A tryptophan, preceded by an arginine and a histidine in a loop between helices, marked the site examined here. The target was a Ner winged helix-turn-helix DNA-binding domain-containing protein from Pseudomonadota, and the binder an antibody Fv.

Target sequence: MTMKQDWHRADIIAAIKKSGSSLAALSRENGLSSSTLANALYRHWPKGEQIIAAKIKTPAKEIWPSRYGE

Starting Fv: VH: EVQLVQSGAEVKKPGESLKISCKGSGYNFANVFIGWVRQMPGKGLEWMGDIMPAYSFITYSEKFKVQVTISADKSISTAYLQWSSLKASDTAMYYCARDSVGYEGGIELYLEYWGQGTLVTVSS VL: DIVMTQTPLSLSVTPGQPASISCRSSQSLLDKYYPDELHWYLQKPGQSPQLLIYKASNRASGVPDRFSGSGSGTDFTLKISRVEAEDVGVYYCSQSYEVPPTFGQGTKVEIK

Modelled complex:
Amino acid sequence: MTMKQDWHRADIIAAIKKSGSSLAALSRENGLSSSTLANALYRHWPKGEQIIAAKIKTPAKEIWPSRYGE
Amino acid sequence: EVQLVQSGAEVKKPGESLKISCKGSGYNFANVFIGWVRQMPGKGLEWMGDIMPAYSFITYSEKFKVQVTISADKSISTAYLQWSSLKASDTAMYYCARDSVGYEGGIELYLEYWGQGTLVTVSS
Amino acid sequence: DIVMTQTPLSLSVTPGQPASISCRSSQSLLDKYYPDELHWYLQKPGQSPQLLIYKASNRASGVPDRFSGSGSGTDFTLKISRVEAEDVGVYYCSQSYEVPPTFGQGTKVEIK
């Protein structure tokens, strides 16, 4: 099995929207400023990754294989 | 070799504006977060915020969000920290610092490289 | 924000003796799939901070093996097995589990 690629940021944003939210709204729902959760799209940030993963019902290691060591 | 070179020390009066700079070299400046850390005299370190220059994506600590402006100019590989109206309580050392970059270019949220610091003194 | 509390705030050590610095976070930094996002920095007198330990226990490039980090969750420790004169300075722990990242108040290490 070849190593799985990280999801593209656009696909992550689309998945959040299909779940009935937005990146900014999800950020606020979790007690963060509107722009804070977007940090997870650009850098390895475990808490933010778990928030997104839970929302789109996909394990963080499947969304970002490169960040979780495999 | 990664280097972060900051602008020189500043002596200012309350109410004046100021823009200090941090020039990054030896890496792809636009694609890595670069941020600012304050150290008040005799005190510890405080993360102020950072910027991902390629997207102008800026994160502020709430404490500093309305006090400073963070920006960058990719064309000259330079990040900026800016005050519109300085206060005596802004007297501090200000460091720029860059996130760590992992094996496959992944950005890690801890500060691997630091500038030499810019001392800002605000007094009447 | 996650508050990082260091103890002691000051430490005076005879050269060649061990030193230990504690860092406690106000929230657990534990992640099921991730190393704890706890880092240590050293600021030597008159210098910028430098990364010493990342992700609780990994030494940064060029850091001597007399420095070691350990701990998880809320309780973390930096140990220096034999303190040398060049180890003088202020040690800071920092968390990057949450944005914004935060620093401990610092531990000043001096040689007596």

All structures were predicted, and all outcomes came from scoring their interfaces, not from measurement. Numbering runs sequentially along each chain. Antibody residues are marked VH or VL, and unmarked residues are the target's.

## Mutant 1: CDR-H2 and H3

VH Phe57Ser/Glu108Tyr removed a ring and a charge from the starting design, which had no reliable placement on the target. The mutant scored below the start. It could not be placed either, so no contacts explained the difference.

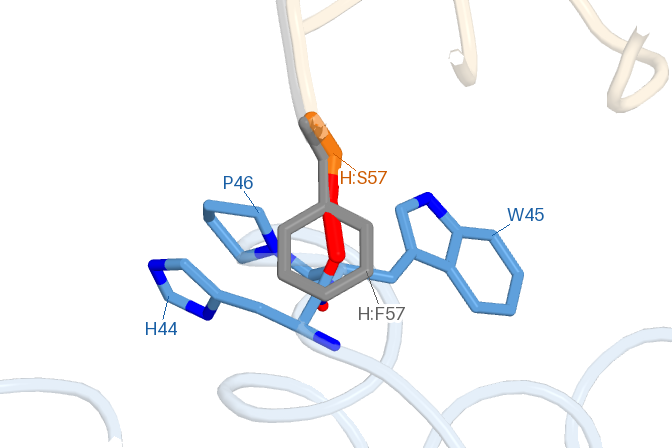
VH Phe57Ser near His44, Trp45 and Pro46, with the old binder overlaid on the new pose (old side chain gray, new orange, target blue). Here and below, any dashes link polar atoms that lie close in one sampled model; the description keeps to bonds found in a majority of the models.

## Mutant 2: CDR-H2 and L3

VH Tyr55Asp/VL Val99Ile was also made from the start. Predicted affinity rose sharply, and this became the running best. VH Asp55 hydrogen-bonded to Tyr42, while VL Ile99 rested against Asn39 and Trp45. Either the polar anchor or the larger nonpolar side chain may have settled the pose.

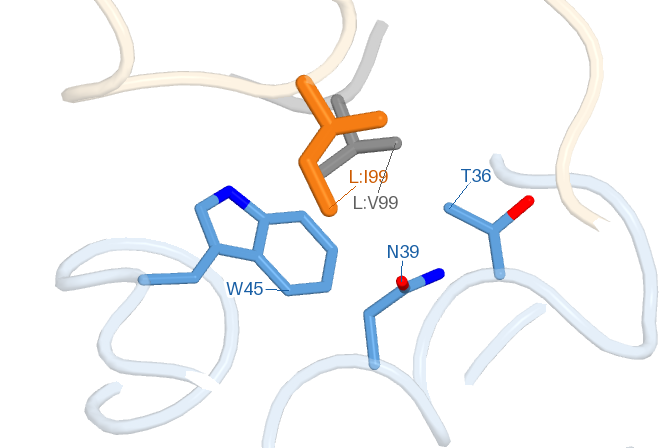
VL Val99Ile with Thr36, Asn39 and Trp45.

## Mutant 3: CDR-H2

VH Phe57Tyr/Thr59His altered a ring lying on Ser35, Ala38, Asn39 and Tyr42, and a threonine hydrogen-bonded to Asn39. The modelled interface deteriorated severely. No dependable pose remained, perhaps because this helix left little room for larger side chains.

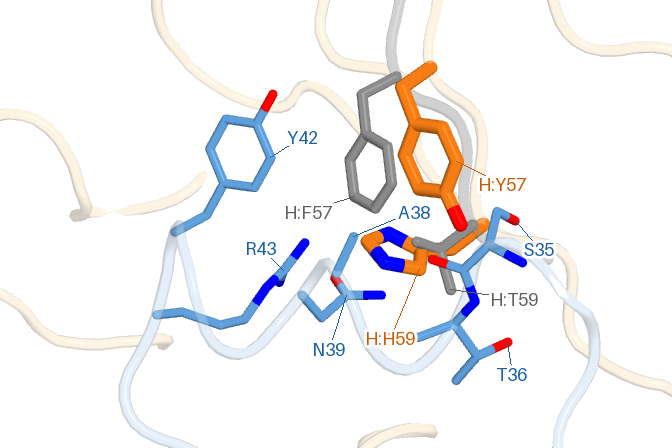
VH Phe57Tyr/Thr59His overlaid on the earlier pose, with Ala38, Asn39 and Tyr42.

## Mutant 4: CDR-H1 and H3

In VH Phe33Tyr/Tyr103Phe, the old phenylalanine had packed against Tyr42 and Arg43, and the old tyrosine had grazed Arg9 and Tyr42. The pair scored far below the running best. The pose changed: VH Tyr33 met Arg43 and hydrogen-bonded to the His44 backbone, while VH Phe103 made no lasting contact. The added hydroxyl may not have fitted the previous arrangement.

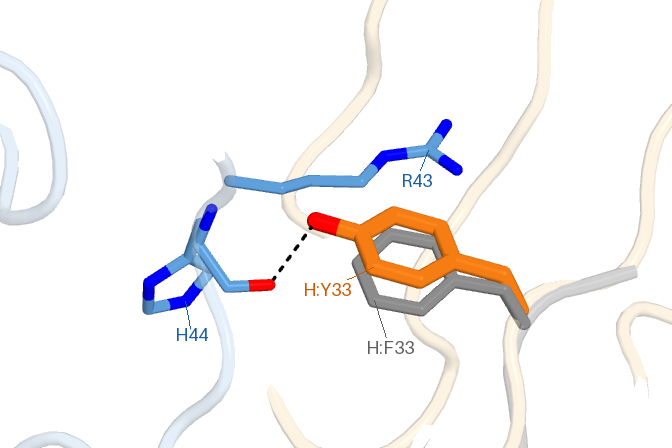
VH Phe33Tyr with Arg43 and His44, the old binder overlaid on the new pose.

## Mutant 5: CDR-H3 and L1

VH Glu104Arg/VL Asp31His replaced a glutamate without stable contacts and an aspartate that brushed Pro46 and Tyr68. Predicted affinity hardly moved, and neither replacement was kept. VH Arg104 reached Gly69 and VL His31 lay on Pro46, but contacts lost elsewhere may have offset the gains.

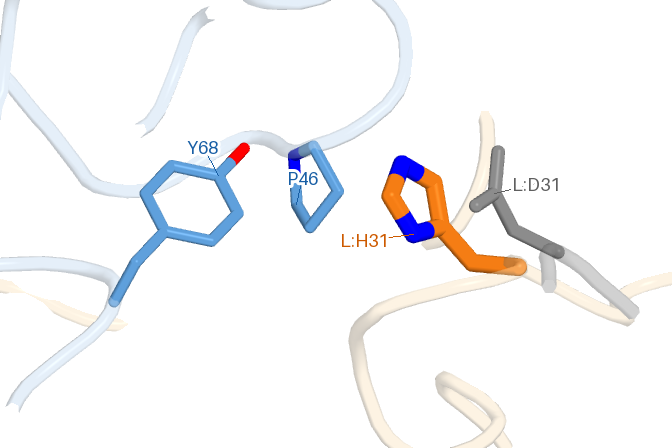
VL Asp31His with Pro46 and Tyr68, the old binder overlaid on the new pose.

## Mutant 6: CDR-H1 and H3

VH Phe33Gln/Ile107Tyr changed the ring on Tyr42 and Arg43, plus an isoleucine that touched Arg67 and paired backbones with His44. By the model, the mutant was far less likely to bind. Its placement was uncertain, possibly through lost aromatic packing or crowding of the backbone hydrogen bond.

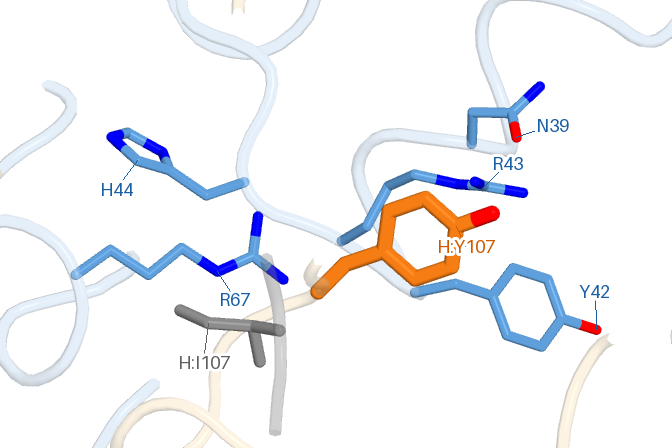
VH Ile107Tyr overlaid on the earlier pose, with Arg43, His44 and Arg67.

## Mutant 7: CDR-H1 and H2

VH Phe33Leu/Phe57Leu exchanged two rings contacting Tyr42 for smaller, branched side chains. Predicted affinity fell steeply, leaving no trustworthy pose. Hydrophobicity alone was apparently insufficient at one or both positions.

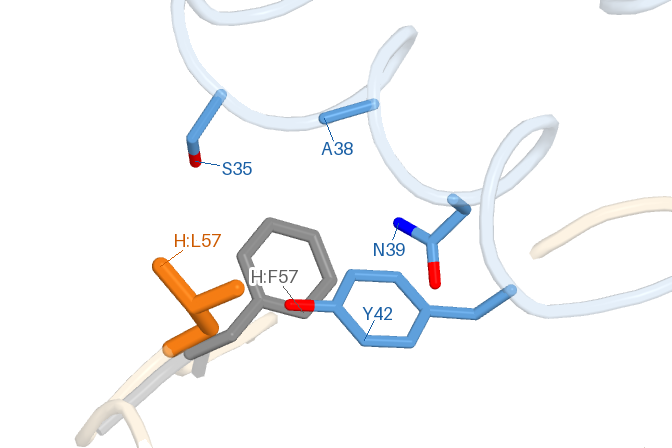
VH Phe57Leu overlaid on the earlier pose, with Ala38, Asn39 and Tyr42.

## Mutant 8: CDR-H2

VH Asp50Trp/Phe57Gly removed a salt bridge to Arg43 and the ring against the helix. This was expected to reduce affinity greatly. The model found no convincing pose, plausibly because tryptophan could not balance the arginine's charge and glycine offered no side chain.

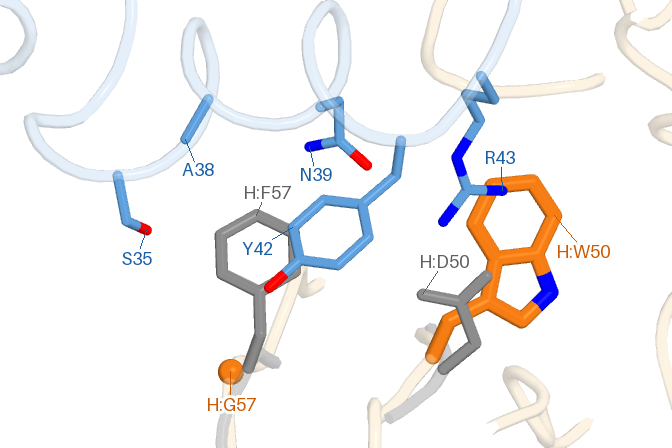
VH Asp50Trp/Phe57Gly overlaid on the earlier pose, with Asn39, Tyr42 and Arg43.

## Mutant 9: CDR-H3 and L1

VH Leu109Asp/VL Asp31Val replaced a leucine resting on Arg43 and the aspartate near Pro46. The mutant scored far below the running best and lacked a reliable pose. Even beside an arginine, burying a carboxylate may have cost more than the attraction repaid.

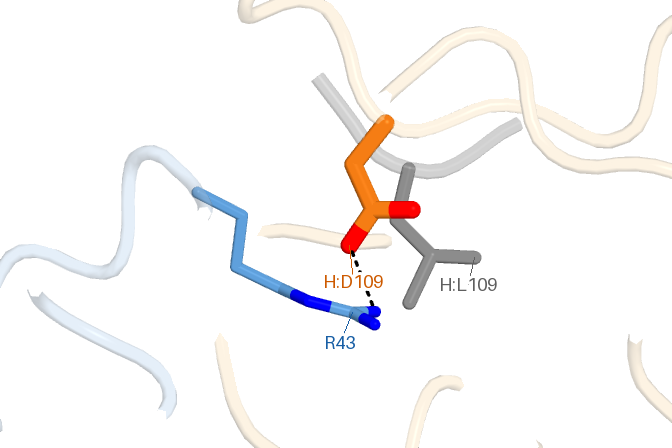
VH Leu109Asp with Arg43.

## Mutant 10: CDR-H3 and L3

VH Val101Ile/VL Glu98Val altered a valine on Arg43 and a glutamate that hydrogen-bonded to Trp45 and formed a salt bridge with Lys47. Predicted affinity fell. VH Ile101 held no steady contact, and VL Val98 only skimmed Trp45 and Lys47, so the missing charge pair probably contributed.

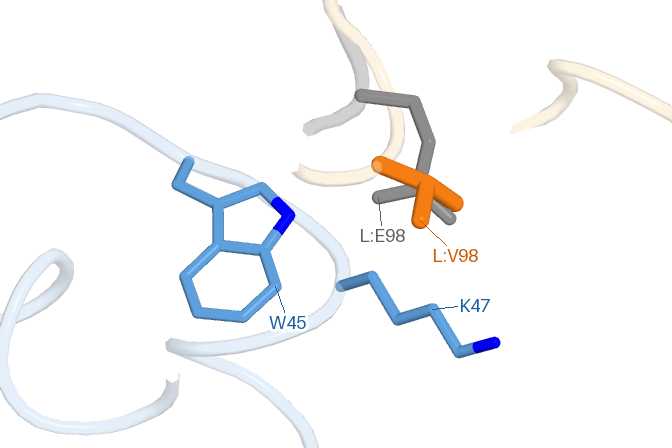
VL Glu98Val with Trp45 and Lys47.

## Mutant 11: CDR-H1 and L1

VH Phe33Tyr/VL Asp31Thr revisited the ring on Tyr42 and Arg43 and the aspartate beside Pro46. The modelled interface deteriorated badly, with no secure placement. Two poor results with different partners cast suspicion on VH Tyr33 without isolating it.

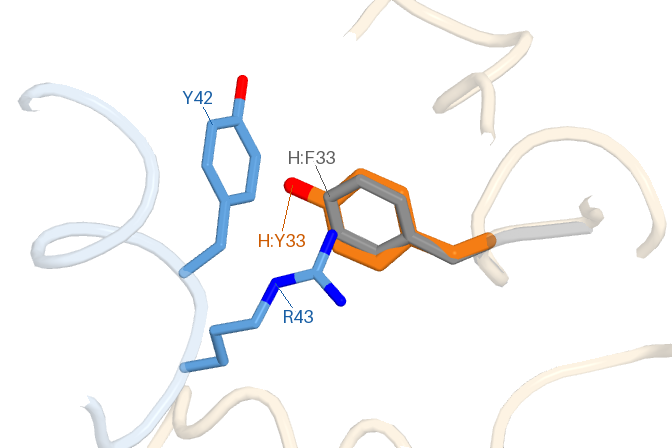
VH Phe33Tyr overlaid on the earlier pose, with Tyr42 and Arg43.

## Mutant 12: CDR-H2

VH Asp50Pro/Phe57Tyr changed the acidic partner of Arg43 and the ring along the helix. Binding became far less likely, by the model, and the pose uncertain. The lost charge, proline's backbone constraint or the extra hydroxyl could each have been responsible.

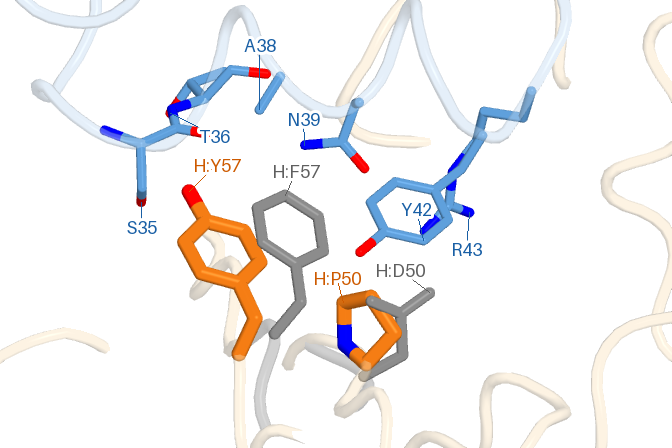
VH Asp50Pro/Phe57Tyr overlaid on the earlier pose, with Asn39, Tyr42 and Arg43.

## Mutant 13: CDR-H2 and L3

VH Asp55Lys/VL Tyr97Leu reversed the charge of a residue hydrogen-bonded to Tyr42 and removed a ring from Pro46. A large fall in predicted affinity followed. VL Leu97 made a backbone hydrogen bond to Trp45, but VH Lys55 sat close to Arg9, suggesting repulsion between positive charges.

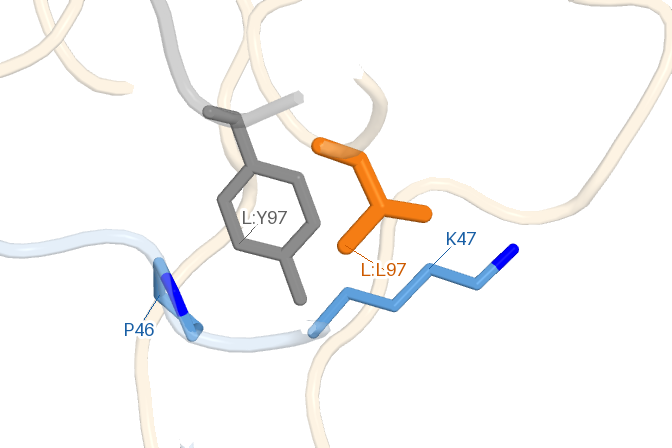
VL Tyr97Leu with Pro46 and Lys47.

## Mutant 14: CDR-H2 and H3

VH Met52Asp/Leu109Asn put polar groups where nonpolar ones had touched Tyr42 and Arg43, respectively. It scored far below the running best and could not be placed reliably. As with mutant 9, this patch seemed to prefer hydrophobic cover.

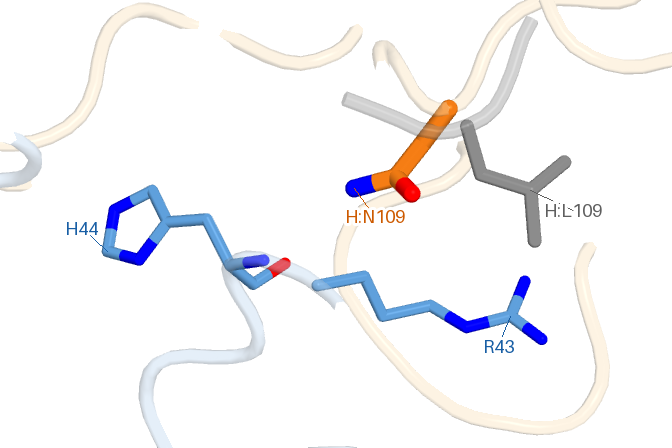
VH Leu109Asn overlaid on the earlier pose, with Arg43 and His44.

## Mutant 15: CDR-L1

VL Tyr34Thr/Glu37Asp shortened a tyrosine lying against His44 and a glutamate just reaching it. The mutant scored about level with the running best, which stayed. VL Thr34 hydrogen-bonded to His44, perhaps compensating for a bond lost between VL Glu98 and Trp45.

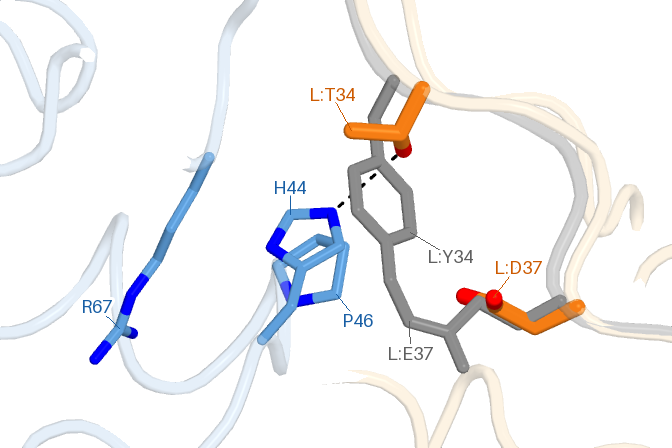
VL Tyr34Thr/Glu37Asp with His44, Pro46 and Arg67.

## Mutant 16: CDR-H3

VH Tyr103Pro/Gly106Tyr replaced the tyrosine grazing Arg9 and Tyr42 and a glycine without stable contacts. The modelled interface improved, and both replacements were carried forward. VH Tyr106 packed against His44, Ser66 and Arg67, probably filling unused space. VH Pro103 had no steady contact but may have stiffened the loop.

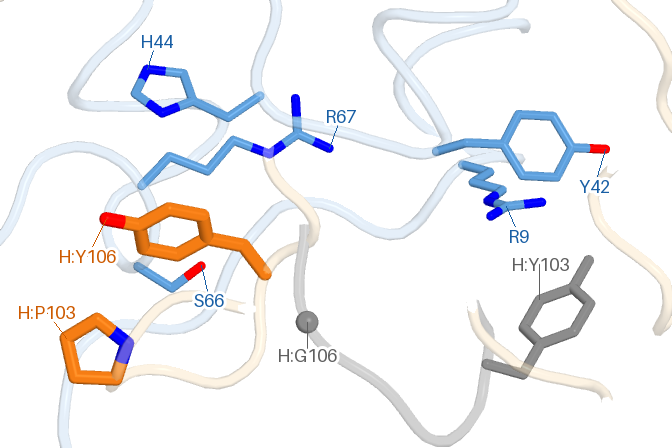
VH Tyr103Pro/Gly106Tyr with Arg9, Tyr42, His44, Ser66 and Arg67.

## Mutant 17: CDR-H3 and L1

VH Glu104Ser/VL Asp31Leu removed acids that now lay against Ser66 and Pro46, respectively. The pair was expected to enhance affinity and joined the running best. VH Ser104 hydrogen-bonded to the Ser66 backbone, and VL Leu31 covered Pro46 and Lys47. These gains apparently outweighed losses that included the VH Asp55 hydrogen bond to Tyr42.

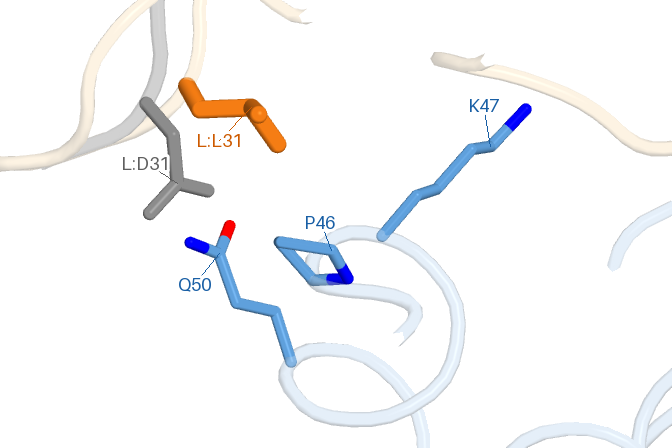
VL Asp31Leu with Pro46, Lys47 and Gln50.

## Mutant 18: CDR-H2 and L1

VH Phe57Leu/VL Tyr34Ala replaced the ring on Ala38, Asn39 and Tyr42, and a tyrosine that hydrogen-bonded to His44 and touched Pro46 and Tyr68. Predicted affinity was essentially unchanged, so the running best stood. VH Leu57 kept the same partners, while VL Ala34 retained only Tyr68. Regained contacts from VH Met52 and VH Asp55 to Tyr42 may have compensated. Leucine's acceptance here hinted that VH Phe33Leu had been the costlier half of mutant 7, though the background differed.

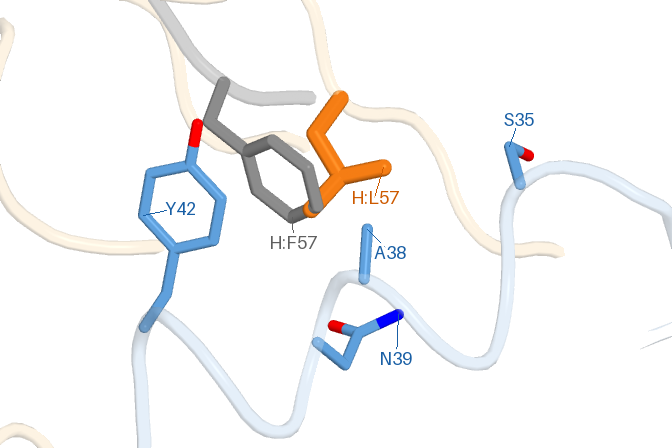
VH Phe57Leu with Ser35, Ala38, Asn39 and Tyr42.

## What the predictions favored

Mutant 17 was the overall best and scored far above the start. It carried VH Tyr55Asp/Tyr103Pro/Glu104Ser/Gly106Tyr and VL Asp31Leu/Val99Ile, with a confidently modelled interface.

Final Fv: VH: EVQLVQSGAEVKKPGESLKISCKGSGYNFANVFIGWVRQMPGKGLEWMGDIMPADSFITYSEKFKVQVTISADKSISTAYLQWSSLKASDTAMYYCARDSVGPSGYIELYLEYWGQGTLVTVSS VL: DIVMTQTPLSLSVTPGQPASISCRSSQSLLLKYYPDELHWYLQKPGQSPQLLIYKASNRASGVPDRFSGSGSGTDFTLKISRVEAEDVGVYYCSQSYEIPPTFGQGTKVEIK

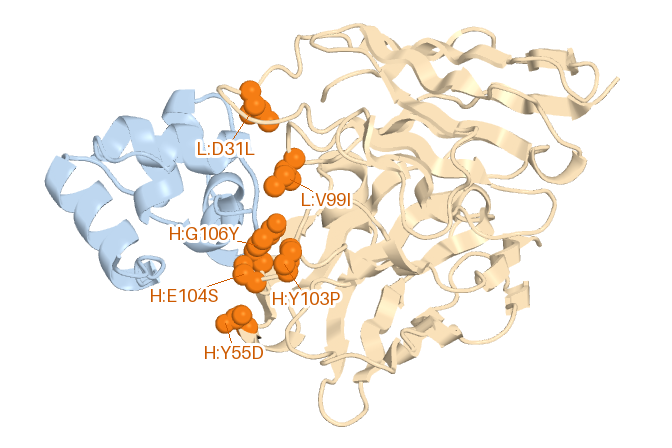
The final complex, with the target pale blue, the binder pale orange and side chains differing from the start as orange spheres.

Because replacements came in pairs, preferences at single positions remained inferences. Around Tyr42, Arg43 and Trp45, the predictions favored nonpolar packing from VH Phe33, VH Ile107, VH Leu109 and VL Ile99. Along the helix, they accepted phenylalanine or leucine at VH 57, with VH Thr59 hydrogen-bonding to Asn39. They also favored acids facing the target's positive charges: VH Asp50 at Arg43, VH Asp55 at Arg9 and VL Glu98 at Lys47.

Further out, the preferred residues were aromatic VH Tyr106 across His44 and Arg67, small polar VH Ser104 at Ser66, and hydrophobic VL Leu31 on Pro46. VL 34 tolerated smaller side chains. The predictions argued against replacing VH Phe33 or VH Asp50, and against tyrosine or glycine at VH 57, polar groups at VH 109 and a positive charge facing Arg9.